# Shaping a minibinder against a YfiR family protein

A phenylalanine near the N-terminus stands out in this site on a bacterial YfiR family protein, sitting on a helix amid other aromatic and aliphatic side chains. Our binder is an 80-residue helical miniprotein. Every structure and outcome here is computed, and none has been tested by experiment.

Target sequence: MAEYTLKAAFLYNFVAFTKWPAEVGSPLNVCVYGPDPFGQDLDNKIQGQSVNGRSLAVKRITSVDGLGNCQIVFISRPVIGNLPRVLDSLHNKPVLTVADSPGAILEGVVLNMDTNMGKVTFKANLLAAQGNGLSLSSNLLRLATEVIK

Starting binder sequence: SIEEMARSLEGDSEELQNFFKFLFTKVESYLSGGDLDAAAELLAEIRSSESFKKFMKEHPEFSSQYSDIFEEFLEALRKQ

A model of the two together, with the target as the first chain:
Amino acid sequence: MAEYTLKAAFLYNFVAFTKWPAEVGSPLNVCVYGPDPFGQDLDNKIQGQSVNGRSLAVKRITSVDGLGNCQIVFISRPVIGNLPRVLDSLHNKPVLTVADSPGAILEGVVLNMDTNMGKVTFKANLLAAQGNGLSLSSNLLRLATEVIK
Amino acid sequence: SIEEMARSLEGDSEELQNFFKFLFTKVESYLSGGDLDAAAELLAEIRSSESFKKFMKEHPEFSSQYSDIFEEFLEALRKQ
Repeated sequence: MAEYTLKAAFLYNFVAFTKWPAEVGSPLNVCVYGPDPFGQDLDNKIQGQSVNGRSLAVKRITSVDGLGNCQIVFISRPVIGNLPRVLDSLHNKPVLTVADSPGAILEGVVLNMDTNMGKVTFKANLLAAQGNGLSLSSNLLRLATEVIK
Repeated sequence: SIEEMARSLEGDSEELQNFFKFLFTKVESYLSGGDLDAAAELLAEIRSSESFKKFMKEHPEFSSQYSDIFEEFLEALRKQ
């Protein structure tokens, strides 16, 4: 399976195992910030799906100012250098931040996917999730290779 | 264990469904990485789970997804 086809499936699963505060409505906007590595695979996996009673929509965002209506933000590798500004703009907002860049988990991203010889794994930052008011399923945490607490 | 995690979700069909979909994604990840031992171990644990057997009986629409993943595994094993 192609790398970003598999990562799109992981992103869908991350949404399914995260709970947003009750005041967060529908749809959950799944935003790709920066150059889109997923292409149509993300739309095929996410667009129009329903998870835990909420519909999902895919959006592609090119500026930090455009992230205000997002509930999930994937920060692509070409723009990972802007992570501090992204995280500042999303501070204390109920947003699930996801990346696949080495070291991003220590920089405050909630979930980071790692690829090793075609295999995808992920790490979780529970402190960051709690700081954003998100609840990560205990089963998701048990499947992570590392959990920062 | 898979059975412990699945049992904790019994009584919530949507959460249990999402859990097994995630496990299938993990099998795909192992196969994509060529880790046939890990794929075999995970598939074996899924197949031996009583919660999975009940789930498949109650949700026959998943049988094709499981069969597709299992066939992919068998093909990978044959080429080894």

That phenylalanine is the target's Phe10, which forms a hydrophobic patch with Phe17, Phe122, Leu140 and Leu143. The binder lays its second helix across this patch, while its first helix meets the target's Asn139 and Arg142. Each candidate is made from the working design, meaning the best so far, and compared with it. All substitutions are in the binder.

## Candidate 1: K21N

Looking at K21N, the predicted binding verdict is strongly favorable. Lysine and asparagine alike only graze the target's Asn13 from this second-helix position. The gains lie nearby: binder Asn18 hydrogen-bonds to target Asn52, binder Phe19 reaches target Asn139, and binder Phe22 reaches target Phe14. Removing the lysine may let the helix settle better. This becomes the working design.

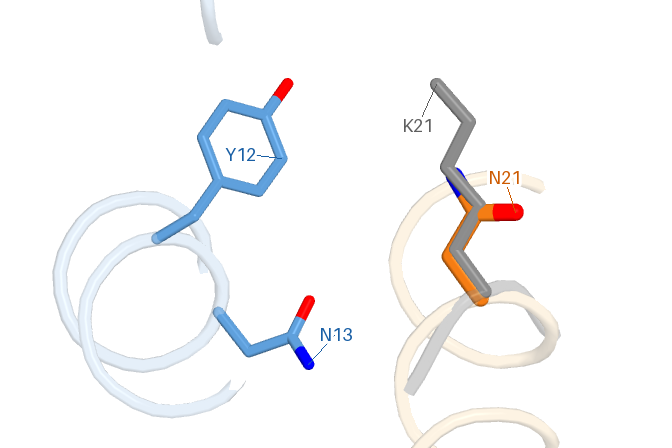
K21N beside target Tyr12 and Asn13, with the old side chain gray, the new one orange and target residues blue. These views use one predicted model apiece and draw its polar contacts as dashes; the text follows the consensus of the predictions, so the two can differ.

## Candidate 2: E61K

Once E61K is introduced, the binder is predicted to bind more weakly. Neither side chain makes a lasting contact with the target from this fifth-helix position, so the interface offers no explanation. We keep Glu61.

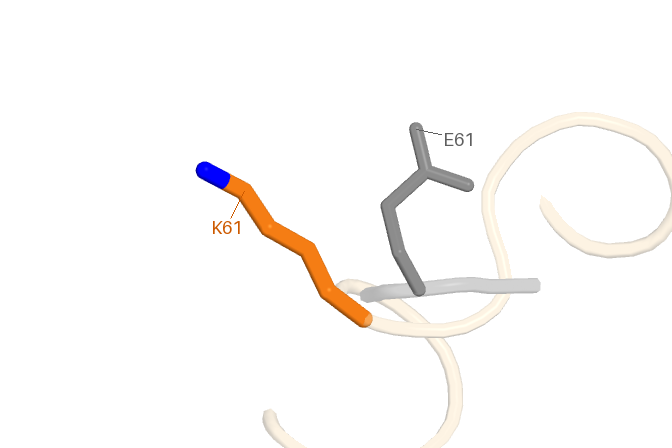
E61K, with no target residue near enough to be drawn.

## Candidate 3: M5F + L23R

The binder carrying M5F + L23R is predicted to underperform the working design. Binder Met5 lies against target Asn139 and Arg142, with a backbone hydrogen bond to the former; phenylalanine retains only Arg142. Arg23 leans on target Leu143 more than leucine did, and binder Ser32 gains a bond to the backbone of target Gly118. However, binder Phe19 and Ser29 lose target Phe17 and Leu6, respectively. Those lost contacts may outweigh the gains.

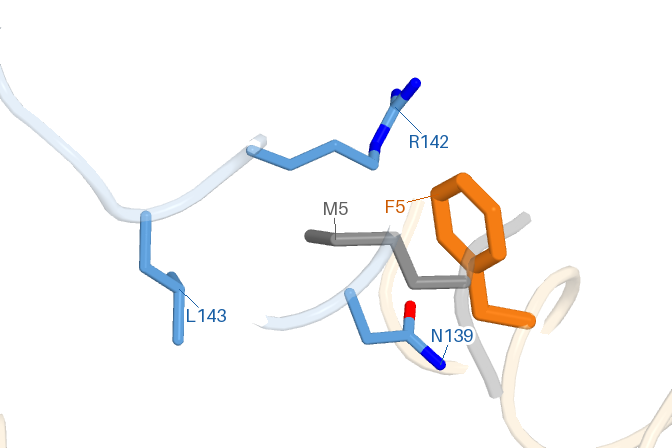
M5F beside target Asn139, Arg142 and Leu143.

## Candidate 4: M5N + S29T

For M5N + S29T, the computed verdict is strongly unfavorable, and the binder cannot be placed reliably. Besides shortening Met5, the pair alters binder Ser29, which nestles against target Leu6 and Phe10 and hydrogen-bonds to the backbone of target Val120. Threonine keeps the hydroxyl but adds a methyl that may not fit. This candidate alone cannot separate the two effects.

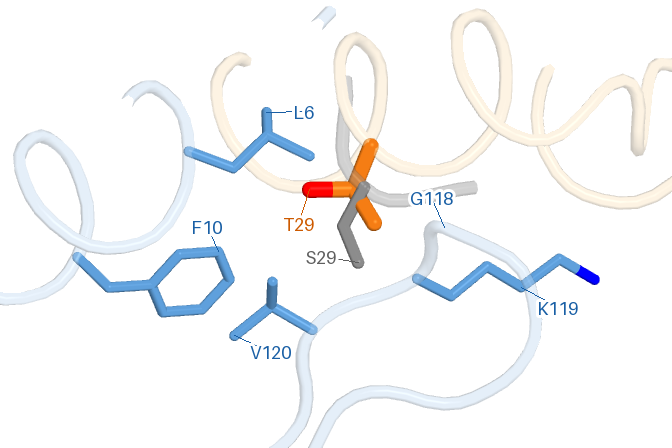
S29T among target Leu6, Phe10, Gly118, Lys119 and Val120.

## Candidate 5: N18W + Y30E

With N18W + Y30E in place, the model predicts a weaker binder. Trp18 keeps asparagine's contacts with target Ala16 and Phe17 and adds Tyr12 and Val51, while Glu30 adds a salt bridge to target Lys119, which tyrosine simply lay against. But both binder position 18 and Glu14 lose their hydrogen bonds to target Asn52. The extra surface and charge pairing apparently fail to compensate.

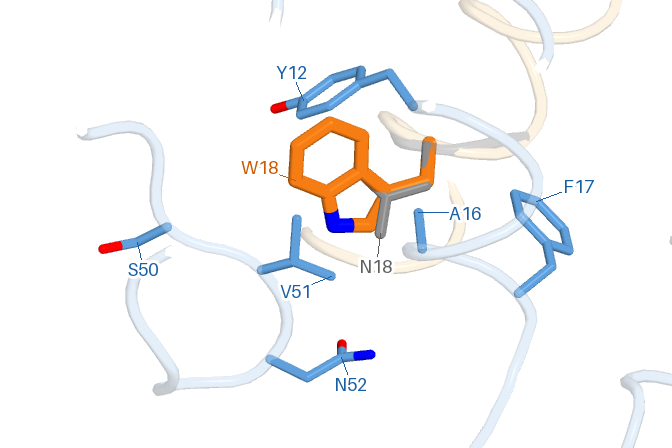
N18W near target Tyr12, Ala16, Phe17, Val51 and Asn52.

## Candidate 6: E4Q + S29E + Y30Q

The variant with E4Q + S29E + Y30Q falls far below the working design in predicted binding, with no dependable docking position. Binder Glu4 only brushes target Arg142 in the working design, and Tyr30 rests on target Lys119. I suspect S29E most, since it puts a longer, charged side chain against target Leu6 and Phe10, though the substitutions are not separated.

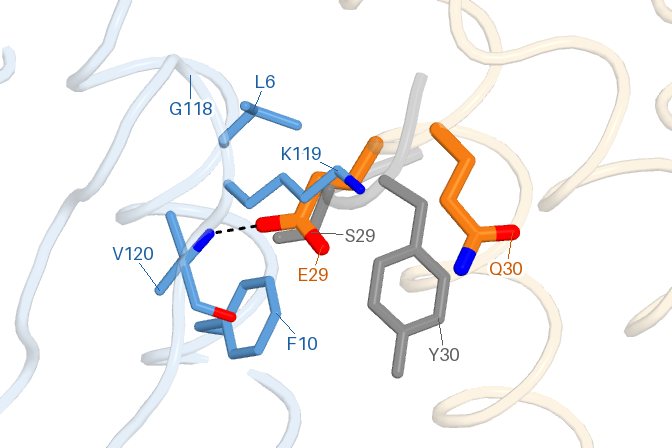
S29E and Y30Q near target Leu6, Phe10, Lys119 and Val120.

## Candidate 7: N18Y

Looking at N18Y, the predicted verdict is unfavorable. Tyrosine preserves the contacts with target Ala16 and Phe17, adds Val51, and hydrogen-bonds to the backbone of Asn52. Those contacts look reasonable and do not explain the decline. Together with the tryptophan result, it suggests that a large ring brings no benefit here.

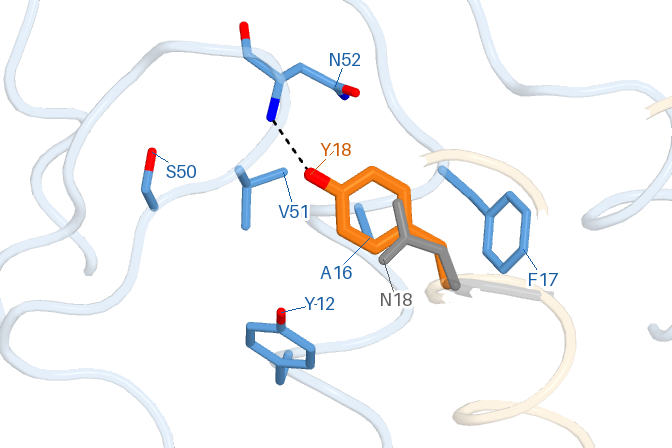
N18Y near target Ala16, Phe17, Val51 and Asn52.

## Candidate 8: E14R + G33E

Once E14R + G33E is introduced, predicted binding becomes much weaker and the pose uncertain. In the working design, binder Glu14 hydrogen-bonds to the backbone of target Asn52, and Gly33 skims target Met117, Gly118 and Lys119. Reversing the charge could disturb the first contact, and replacing glycine could crowd the second.

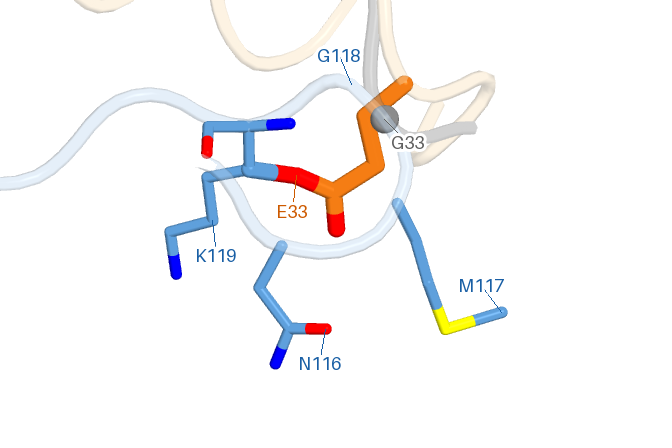
G33E beside target Asn116, Met117, Gly118 and Lys119.

## Candidate 9: M5Y + F22D + S29Q

Carrying M5Y + F22D + S29Q, the binder is expected to underperform the working design by a wide margin, and no convincing complex emerges. Binder Phe22 sits among target Phe10, Asn13, Phe14, Phe17, Phe122, Leu140 and Leu143. Burying aspartate's charge in this mostly oily pocket should be costly, but enlarging Met5 and Ser29 may contribute too.

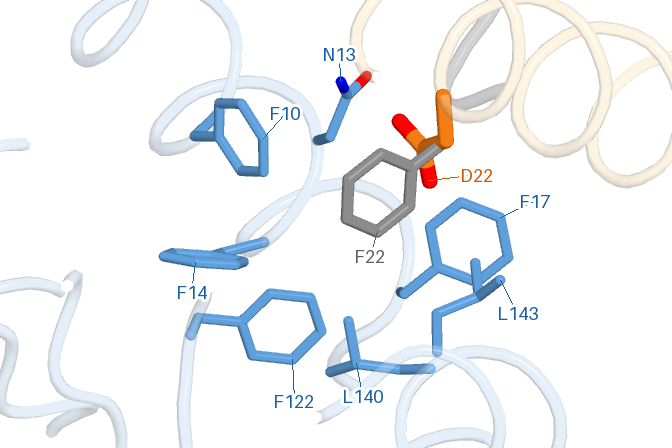
F22D laid onto the earlier design's pose, among target Phe10, Phe14, Phe17, Phe122, Leu140 and Leu143.

## Candidate 10: N18Q + F19Y

For N18Q + F19Y, the computed verdict is strongly unfavorable, with the binder's position unresolved. Both changes look conservative. Yet an extra methylene could misplace the amide with which binder Asn18 reaches target Asn52, and an added hydroxyl may be awkward where binder Phe19 meets target Phe17 and Asn139. Either or both could be responsible.

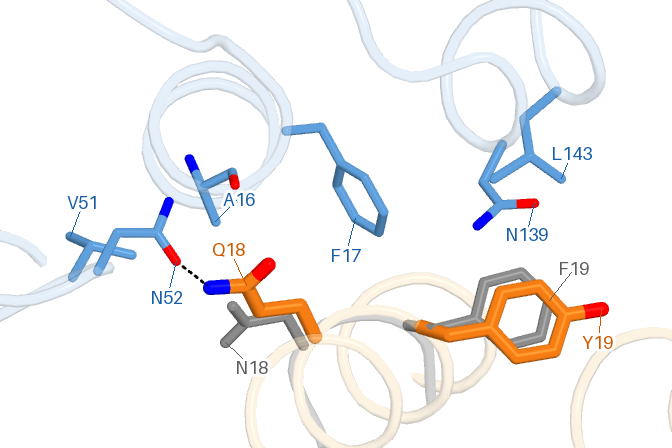
N18Q and F19Y near target Ala16, Phe17, Asn52 and Asn139.

## Candidate 11: L23E + E28Y

With L23E + E28Y introduced, the binder becomes weaker in the prediction. Glu23 gives up leucine's light touch on target Leu143, while Tyr28 rests on target Met1 as glutamate did. Binder Ser32 gains a bond to the backbone of target Gly118, but binder Phe19 loses target Phe17 and Asn139, and binder Phe22 loses target Phe14. Looser central packing is a plausible cause.

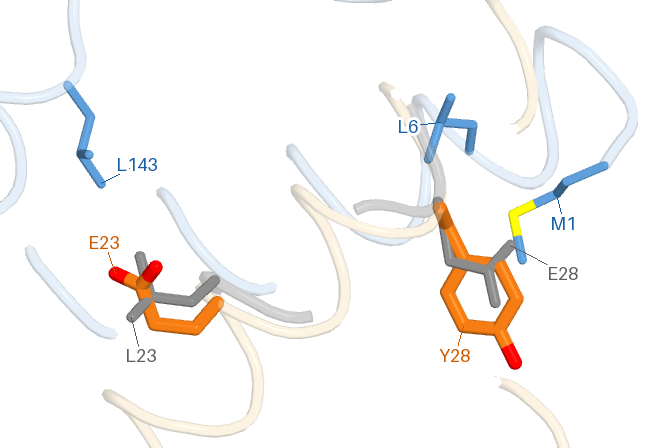
E28Y and L23E with target Met1, Leu6 and Leu143.

## Candidate 12: L9F + F22H + G33V

The binder carrying L9F + F22H + G33V trails the working design badly in predicted binding and finds no reliable pose. Binder Leu9 only grazes target Asn139. Histidine keeps a ring at position 22 but brings polar nitrogens to the hydrophobic pocket, and valine adds bulk beside target Gly118. Both are plausible liabilities, though neither is isolated.

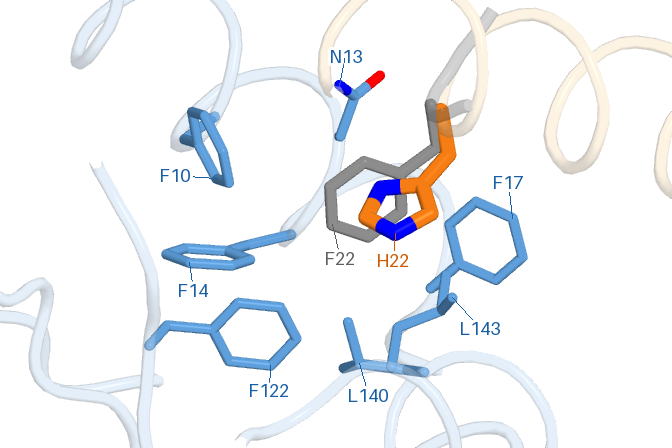
F22H laid onto the earlier design's pose, among target Phe10, Phe14, Phe17, Phe122, Leu140 and Leu143.

## Candidate 13: M5P + N21Q

Looking at M5P + N21Q, the predicted verdict is strongly unfavorable. Gln21 remains peripheral, brushing target Tyr12 as well as Asn13. Pro5 still touches target Arg142 but loses methionine's packing and backbone hydrogen bond with target Asn139. Proline lacks an amide hydrogen and can distort a helix, making it the likelier culprit.

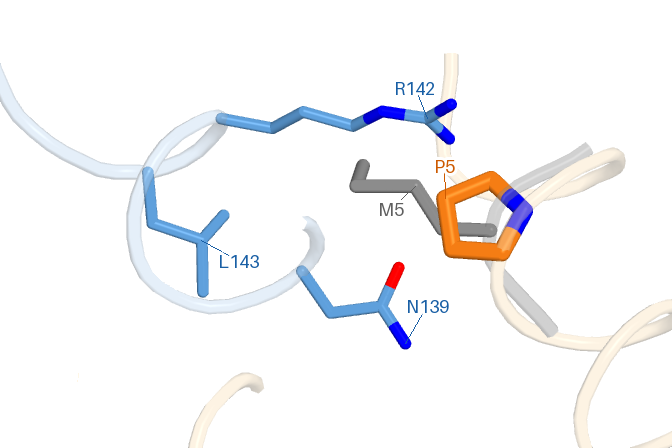
M5P beside target Asn139, Arg142 and Leu143.

## Candidate 14: N18I + G33T

Once N18I + G33T is introduced, the modelled binding is far weaker, with no settled placement. Isoleucine cannot make asparagine's side-chain hydrogen bond to target Asn52, and threonine may crowd the target around Gly118. Every replacement of binder Gly33 has now accompanied a lost pose, though always alongside other substitutions.

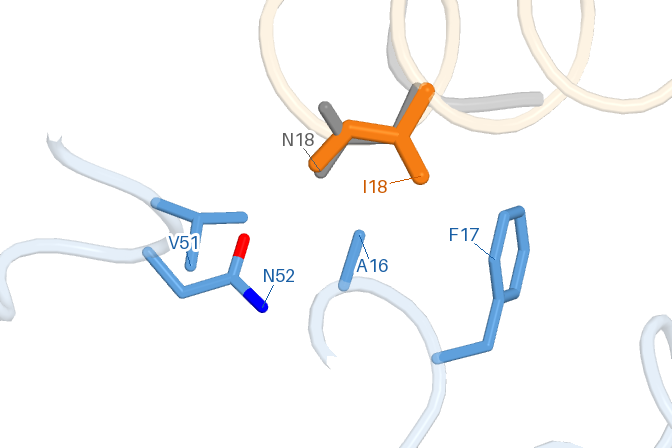
N18I laid onto the earlier design's pose, near target Ala16, Phe17, Val51 and Asn52.

## Candidate 15: S29T

The binder carrying only S29T is predicted to underperform the working design severely, again without a trustworthy pose. This substitution is therefore enough to account for candidate 4. The space between target Leu6, Phe10 and the Val120 backbone seems too tight for even an extra methyl, which also fits the glutamate and glutamine results.

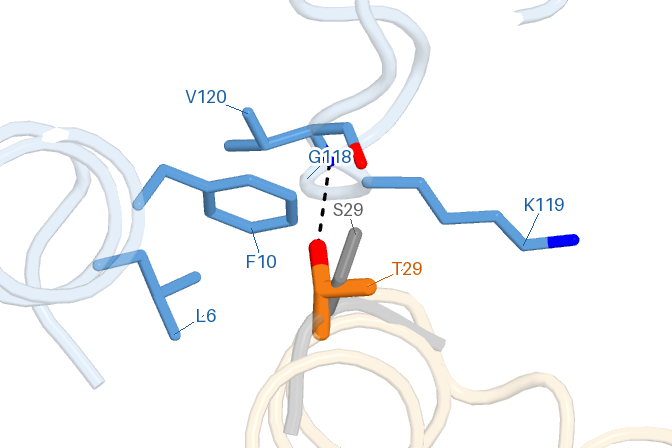
S29T among target Leu6, Phe10, Gly118, Lys119 and Val120.

## Candidate 16: N21Y + K26Y

For N21Y + K26Y, the computed verdict is strongly favorable. Where asparagine hardly reached the target, Tyr21 lies against target Tyr12 and Asn13 and hydrogen-bonds to Lys45. Tyr26 extends lysine's contact with target Leu143 to Phe10 and Phe122, and bonds to the Leu143 backbone. Binder Asn18 loses its bond to target Asn52, but the broader coverage presumably outweighs that. Both tyrosines enter the working design, with the credit undivided.

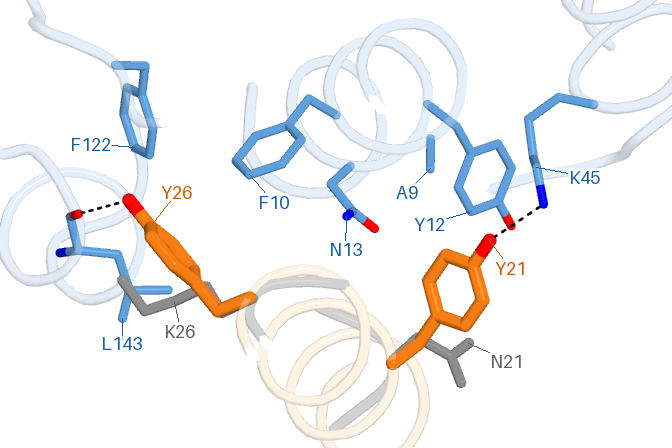
K26Y and N21Y near target Phe10, Tyr12, Asn13, Lys45, Phe122 and Leu143.

## Candidate 17: F19L + Y26I + K79N

With F19L + Y26I + K79N in place, the binder is predicted to bind more tightly. Leu19 keeps target Phe17 but loses Asn139. Ile26 retains only the packing on target Leu143, and position 79 stays clear of the target. Binder Asn18 recovers its bond to target Asn52. Smaller hydrophobic side chains may seat the helix better, although the contacts do not fully explain the gain. All three substitutions are carried forward.

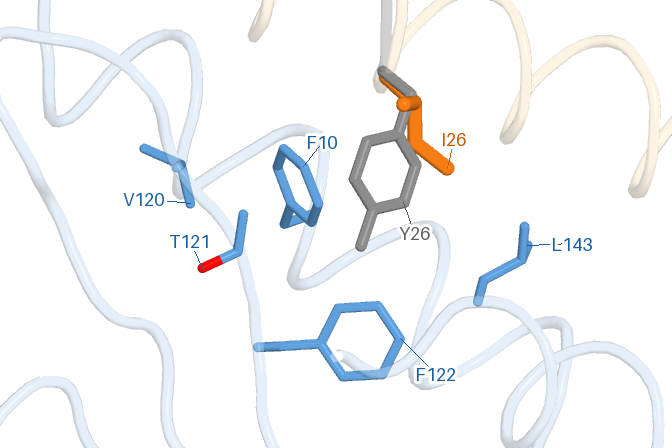
Y26I near target Phe10, Val120, Phe122 and Leu143.

## Candidate 18: F22L + S32A + D35E

The variant with F22L + S32A + D35E roughly matches the working design in predicted binding. Leu22 keeps target Asn13, Phe17 and Leu143 and adds a backbone hydrogen bond to Asn13, but loses the rest of the pocket. Ala32 drops serine's bond to the backbone of target Met1, and binder Glu28 loses target Leu6. Glu35 preserves the salt bridge to target Lys119 and also packs against it. A smaller hydrophobe at 22 is thus tolerated in this combination, but the working design stands.

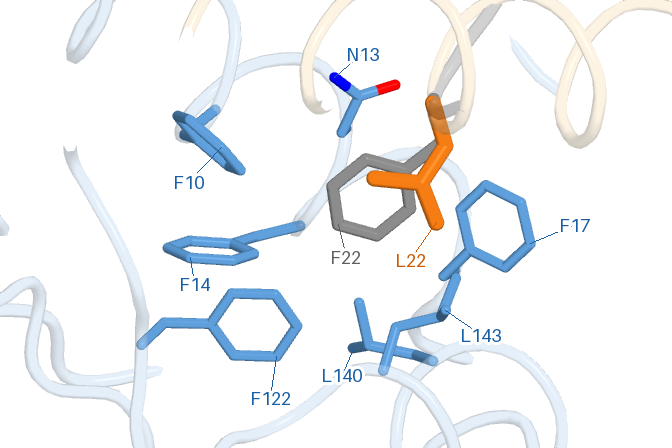
F22L among target Phe10, Asn13, Phe17, Phe122, Leu140 and Leu143.

## Candidate 19: E14Q + S32A

Looking at E14Q + S32A, the predicted verdict is neutral. Gln14 and Ala32 give up their predecessors' hydrogen bonds to the backbones of target Asn52 and Met1, leaving only glancing contacts, and binder Glu28 again loses target Leu6. These outlying bonds seem to contribute little. Neither substitution is kept.

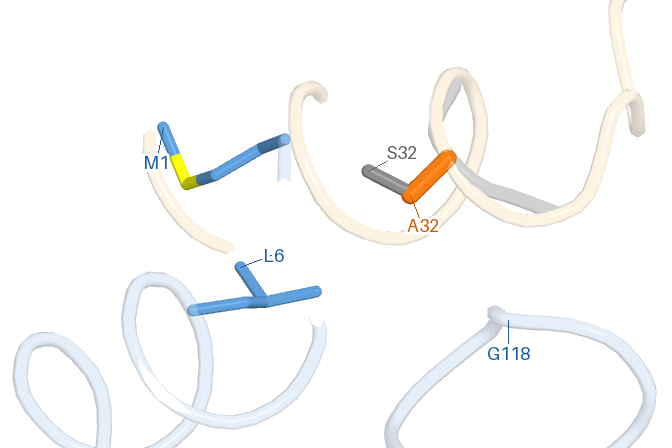
S32A near target Met1, Leu6 and Gly118.

## What this target wants

The best design is candidate 17, which differs from the start by F19L + K21Y + K26I + K79N. Its modelled interface is confident, and its predicted binding is far better than the starting binder's.

Final binder sequence: SIEEMARSLEGDSEELQNLFYFLFTIVESYLSGGDLDAAAELLAEIRSSESFKKFMKEHPEFSSQYSDIFEEFLEALRNQ

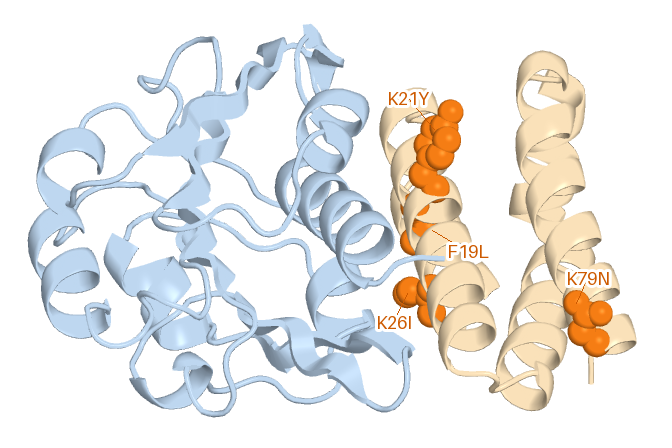
The final complex, with the target pale blue, the binder pale orange and side chains that differ from the start as orange spheres.

The predictions favor a helix with a hydrophobic face over the target's aromatic patch. Binder Phe22 fills the center, with Leu19 on target Phe17 and Leu23 and Ile26 on target Leu143. Binder Thr25 packs on target Phe10 and hydrogen-bonds to Asn13. Tyr21 arrived with a large predicted gain, but it is not among the final model's clear contacts, so its role is uncertain.

The clearest preference is for serine at binder position 29, small enough to reach the backbone of target Val120. The predictions also favor keeping binder Asn18 near target Asn52, Met5 against target Asn139 and Arg142, and probably Gly33. An acidic residue at binder position 35 pairs with target Lys119, while the hydrogen bonds from binder Glu14 and Ser32 appear dispensable.

They argue against extra bulk at 29 and large rings at 18. With less certainty, because these came in combinations, they also disfavor polar or charged side chains at 22, charges at 23, proline at 5 and any side chain at 33.